# Changing a minibinder against a SelT/SelW/SelH family protein

Our target is a SelT/SelW/SelH family protein from the Terrabacteria group, or possibly one domain of it.

Target sequence: MTEAQGHAHGDEGIAKVDIRVEGCSSQGSAWRVSSIAGEILERFANDVRSFDLARGEEGQSHLDVYFNDRLVLSTKGRAGQSDSLDAKEIEGLISEWKAKAAKS

Starting binder: SEVVEVEKGGTVVTLEVEVTPLSPSLALVRFTLTRRAPDDELELGVEVYAPADEEGRRRIRSILEDFRRKMEGGPATKESLIDQRLYVIRAFQ

The structures and effects I describe are a model's predictions, plausible but never checked by measurement.

## Trial 1: D39N and E47D

The way I see it, D39N with E47D is a large loss for predicted binding. The model cannot place this variant reliably. Binder D39, in a loop, has no lasting target contact, but binder E47, on strand 4, pairs backbones with target L53, rests against A54 and hydrogen-bonds to the backbone of R55. Aspartate may be too short for that last bond.

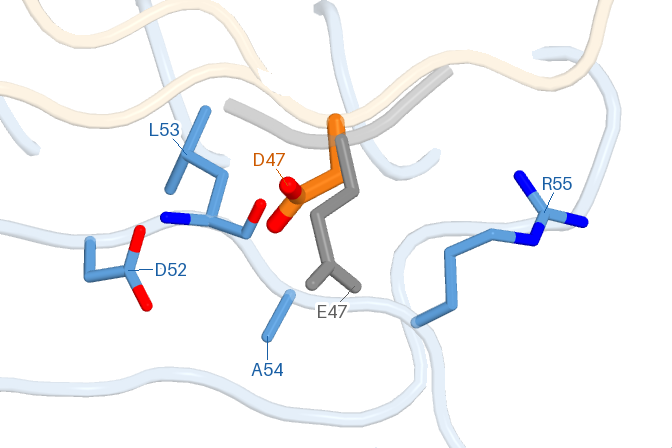
E47D, overlaid on the earlier pose near target D52, L53, A54 and R55, with the old side chain gray, the new one orange and target residues blue. In every panel, a dashed line is a polar contact in that particular model; only those that persist from model to model count as bonds in the text.

## Trial 2: L86Q and I89P

The changes are L86Q and I89P, and the binder's predicted hold is much looser. In the working design, both positions on helix 2 meet a target helix, L86 at W31 and S34, I89 at A30 and W31. The variant finds no convincing placement, perhaps because it gives up both hydrophobic side chains together.

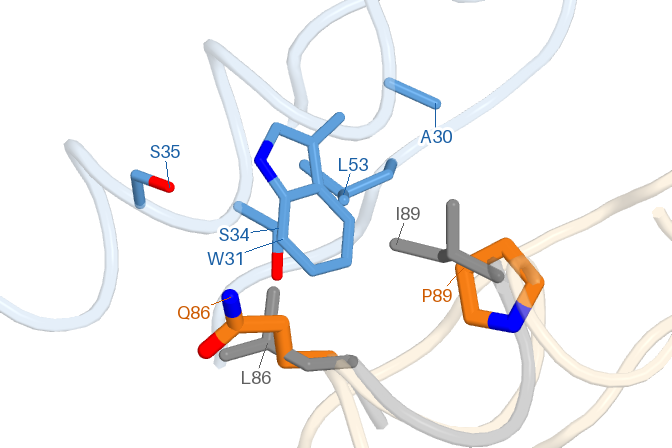
I89P and L86Q, overlaid on the earlier pose near target A30, W31, S34, S35 and L53.

## Trial 3: D39N and L86Q

Computed against the working design, D39N with L86Q comes out strongly negative for binding. The leucine that covers target W31 and S34 turns polar, the binder's loop loses a charge, and the pose becomes uncertain. We have seen each change before, but never alone, so I cannot divide the blame.

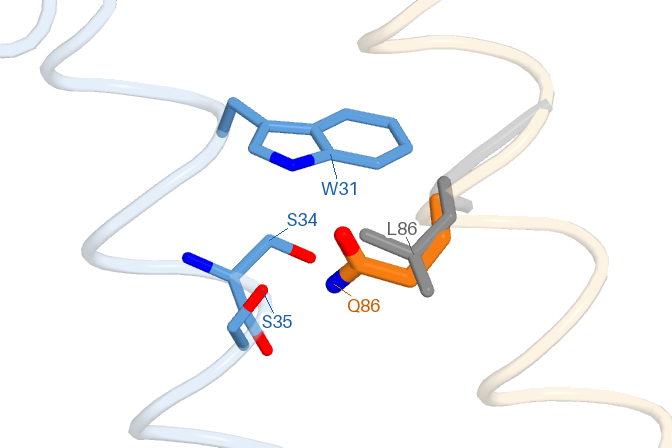
L86Q, overlaid on the earlier pose near target W31, S34 and S35.

## Trial 4: L42N and E43F

Given L42N and E43F, the model expects greatly diminished binding. On strand 4, binder L42 leans on target L41, while binder E43 pairs backbones with target R49 and F51 and touches S50. No dependable pose emerges. Trading a leucine for a polar group and a charge for a bulky ring may unsettle this pairing.

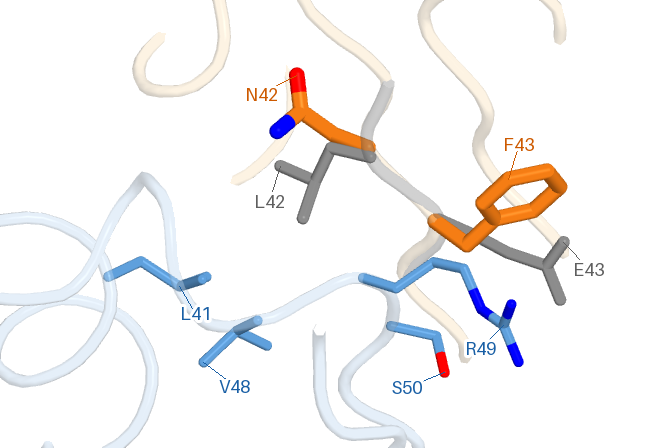
E43F and L42N, overlaid on the earlier pose near target L41, V48, R49 and S50.

## Trial 5: Y49E and I89P

As I see it, Y49E with I89P is a gain for predicted binding. Binder Y49 lies against target R55 and hydrogen-bonds to it. The glutamate makes a salt bridge there instead, and its backbone bonds to target Q27. Binder P89 keeps the contact with target W31, though here not with A30.

Elsewhere, binder K78 gains a hydrogen bond to target N46 and binder L86 reaches target S35, while binder L42 leaves target L41 and binder I82 leaves target G38. The charge pairing is a tempting explanation, but neither change is isolated. Both carry forward into the working design.

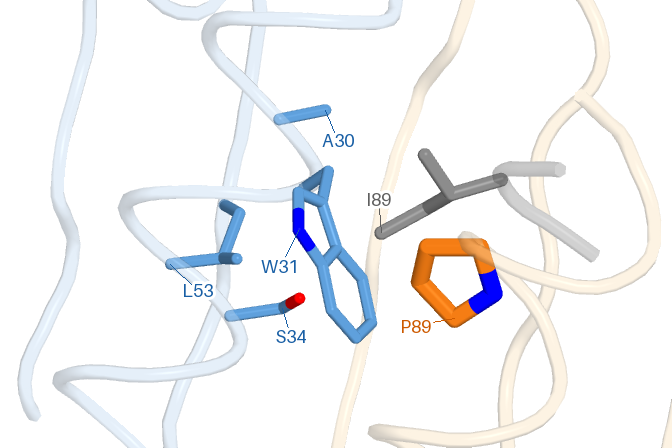
I89P beside target A30, W31, S34 and L53.

## Trial 6: E41T and L86I

Now the changes are E41T and L86I, and the predicted hold is neither tighter nor looser. Binder position 41 only grazes target V48 and R49 either way. Isoleucine at 86 loses the leucine's contacts with target S34 and S35, and binder R85 leaves target L53, but binder Q93 picks up target W31. Those leucine contacts appear dispensable here. We keep the working design.

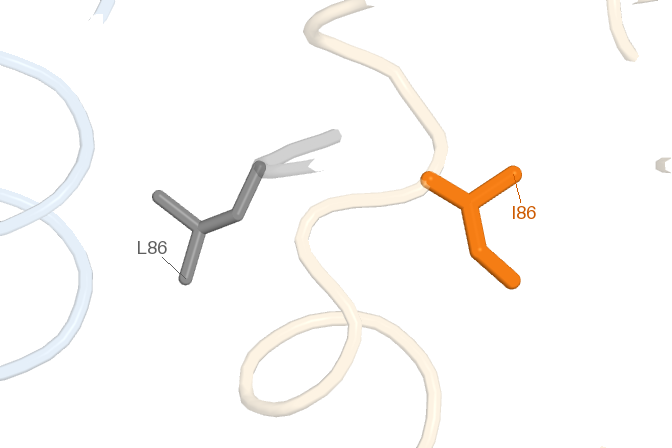
L86I, with the old binder overlaid on the new pose and no target residue near enough to draw.

## Trial 7: R85M and L86Q

Computed against the working design, R85M with L86Q is positive for binding. Binder R85 lies against target L53, whereas the methionine settles on A37 and L41 of the target helix. Position 86 moves from target S34 and S35 to G38, and binder V46 loses target L53.

A flexible, uncharged side chain plausibly suits that nonpolar patch, though credit belongs to the pair. Notice that L86Q also appears in two heavy predicted losses, so its surroundings seem to matter. Both changes join the working design.

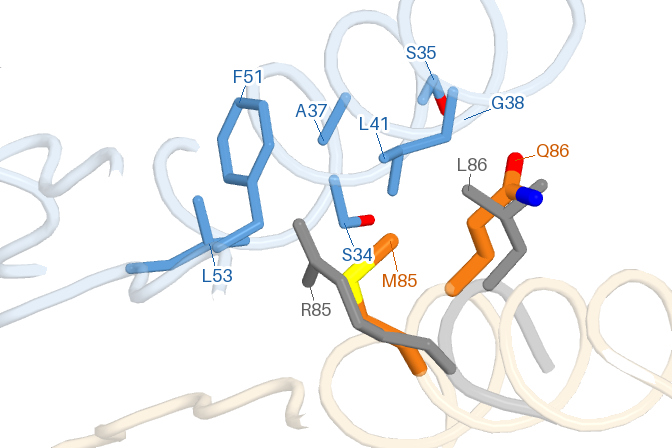
R85M and L86Q among target S34, S35, A37, G38, L41, F51 and L53.

## Trial 8: G45R and R90V

With G45R and R90V, the model expects sharply diminished binding. Binder G45 pairs backbones with target F51 and L53, and binder R90 lies against target W31. The variant has no trustworthy pose. Arginine may crowd the paired strands where glycine leaves room, and valine may fall short of the tryptophan.

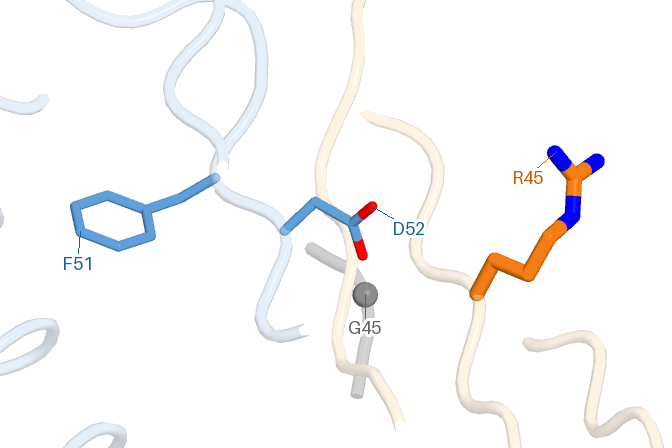
G45R, overlaid on the earlier pose near target F51 and D52.

## Trial 9: E49K and I82R

To my eye, E49K with I82R is a major loss for predicted binding. The model cannot settle on a placement, but the old contacts suggest why. Lysine puts a positive charge where binder E49 forms its salt bridge with target R55, and arginine brings another to where binder I82 meets the hydrophobic target L41.

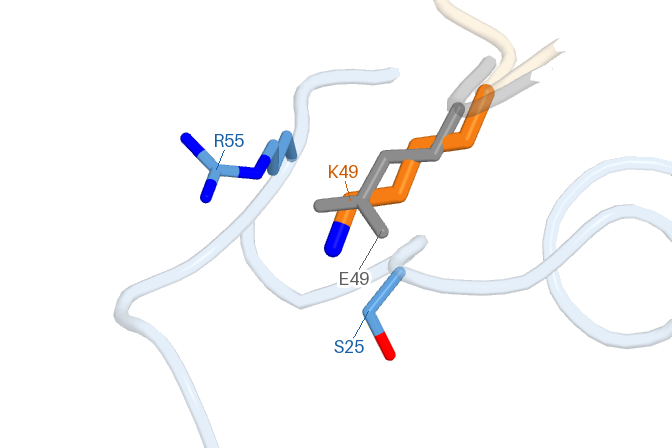
E49K, overlaid on the earlier pose near target S25 and R55.

## Trial 10: E41R and I82L

Here the changes are E41R and I82L, and the predicted hold is looser. Leucine at binder position 82 keeps target L41 and adds A37 and G38, and binder M85 gains target L53. So more contact need not mean a better prediction. Binder K78 does lose its bond to target N46, and the new binder R41 brushes the like-charged target R49, but the contacts give no clear cause.

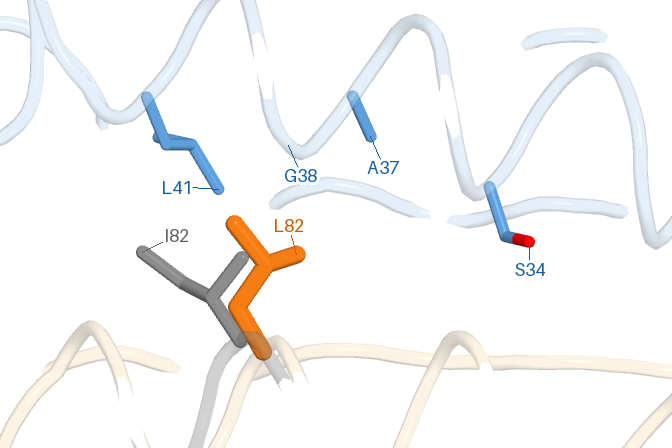
I82L beside target S34, A37, G38 and L41.

## Trial 11: E49F and I82T

Computed against the working design, E49F with I82T is heavily negative for binding. The pose is again unreliable. Phenylalanine offers target R55 neither glutamate's charge nor the hydroxyl of the original tyrosine, and threonine is a smaller, more polar partner for target L41. Either could contribute.

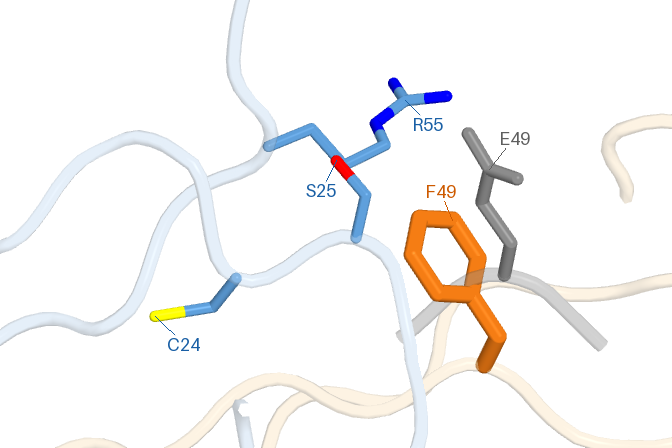
E49F near target C24, S25 and R55.

## Trial 12: E47R and Q93H

Given E47R and Q93H, the model expects far weaker binding. Binder R47 keeps the backbone pairing with target L53 and the contact with A54, but loses glutamate's bond to the R55 backbone. It forms a salt bridge with target D52, while binder R30 loses its own, and it sits near the positive target R20. I infer that it displaces an existing partner and adds repulsion.

Binder E49 also stops resting against target R55. At the binder's tip, histidine gives up glutamine's faint contact with target Q27, G28 and W31.

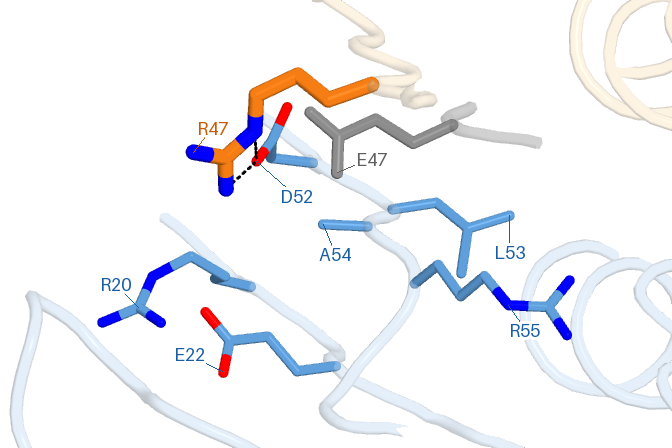
E47R among target R20, E22, D52, L53, A54 and R55.

## Trial 13: L42I and L44P

The way I read it, L42I with L44P is a large loss for predicted binding. Both binder leucines only skim the target, L42 at V48 and R49, L44 at L41 and F51, yet the variant cannot be placed with confidence. I suspect the backbone: proline lacks an amide hydrogen and could distort strand 4 between binder E43 and G45, which both pair with the target.

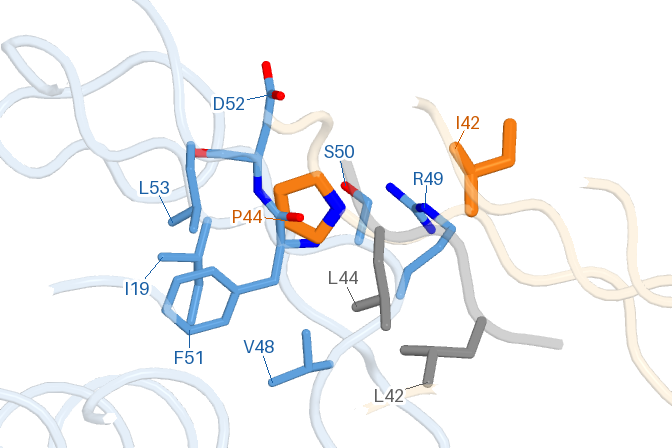
L44P and L42I, overlaid on the earlier pose near target I19 and V48 through L53.

## Trial 14: L28M and E43D

This time the changes are L28M and E43D, and the predicted hold is about the same. On strand 3, methionine rests against target R55 as leucine does, although binder E49 stops leaning on that arginine. Binder D43 preserves the backbone bonds to target R49 and F51 and adds contact with S50. These conservative changes seem to preserve what matters, and the working design stays.

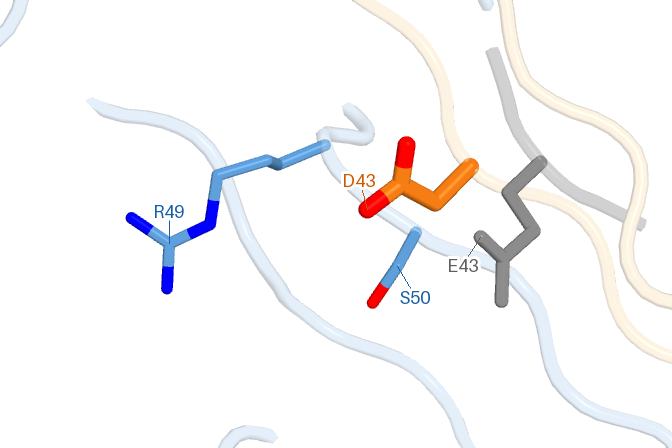
E43D beside target R49 and S50.

## Trial 15: P89E and F92N

Computed against the working design, P89E with F92N is negative for binding. Binder P89 now sits on target A30 and W31, and glutamate keeps A30 but exchanges W31 for S34. Asparagine loses binder F92's contact with target Q27, and binder R90 also leaves target W31. Uncovering that tryptophan is one likely cost.

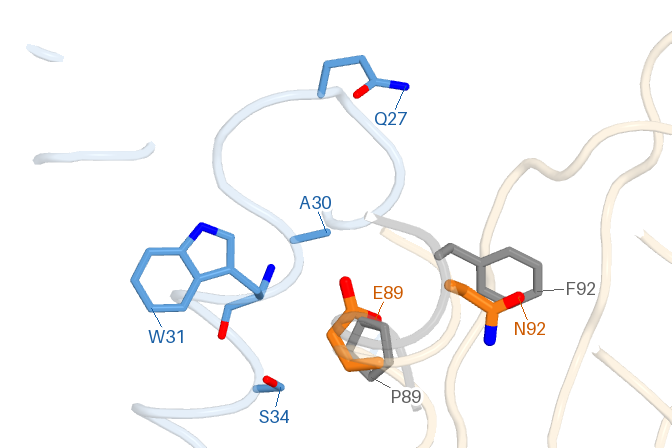
P89E and F92N near target Q27, A30, W31 and S34.

## Trial 16: R30D and L44M

Given R30D and L44M, the model expects much diminished binding. Binder R30, on strand 3, forms a salt bridge with target D52, and the aspartate has no lasting target contact. Binder M44 makes firmer contact with target L41 and binder E43 gains target S50, while binder E49 stops resting against target R55. The lost salt bridge is my leading suspect.

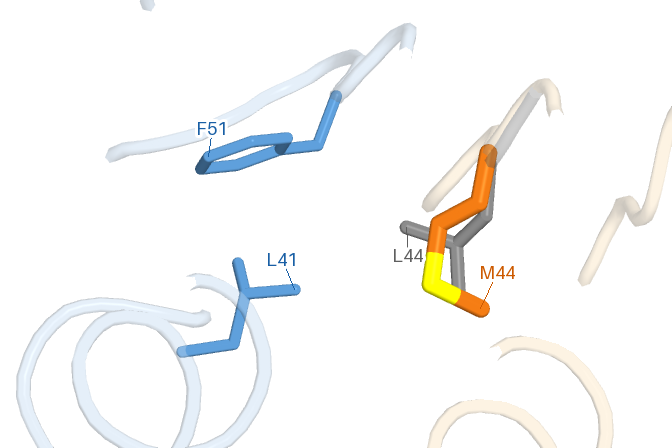
L44M beside target L41 and F51.

## What this target wants from a binder

The best design overall comes from trial 7 and carries Y49E, R85M, L86Q and I89P. Its predicted binding is far better than the start's, and the model is confident of its interface.

Final binder: SEVVEVEKGGTVVTLEVEVTPLSPSLALVRFTLTRRAPDDELELGVEVEAPADEEGRRRIRSILEDFRRKMEGGPATKESLIDQMQYVPRAFQ

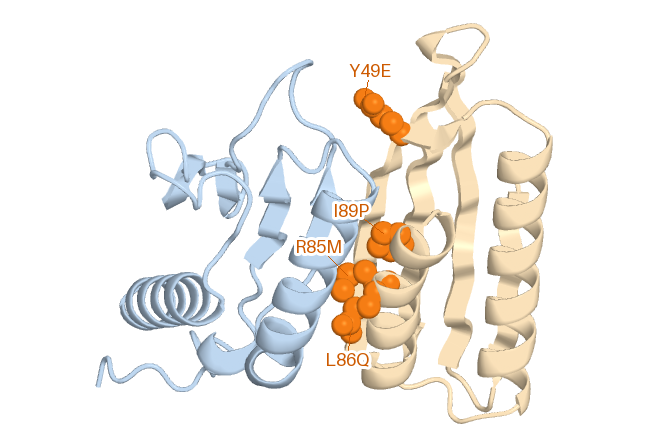
The whole final complex, with the target pale blue, the binder pale orange and side chains that differ from the start as orange spheres.

The predictions favor an intact strand 4, with binder positions 43, 45 and 47 pairing backbones with target R49, F51 and L53. That means keeping glycine at 45, glutamate at 47 and an acidic residue at 43. They also favor complementary charges around the strand: binder R30 for target D52, binder D40 for target K16, and binder E49 for target R55, with leucine or methionine at binder position 28 alongside.

On helix 2, they favor nonpolar I82 and M85 against target L41, with the methionine also covering A37. Binder P89 and the long R90 cover target W31, binder F92 meets target Q27, and binder K78 hydrogen-bonds to target A45 and N46. Binder position 86 can be polar, depending on context.

The predictions argue against proline or a bulky replacement for glycine within the pairing strand, charge reversals at binder positions 30, 47 and 49, polar residues at 82, and stripping contact from target W31. Because every change comes paired with another, advice on any single position remains an inference.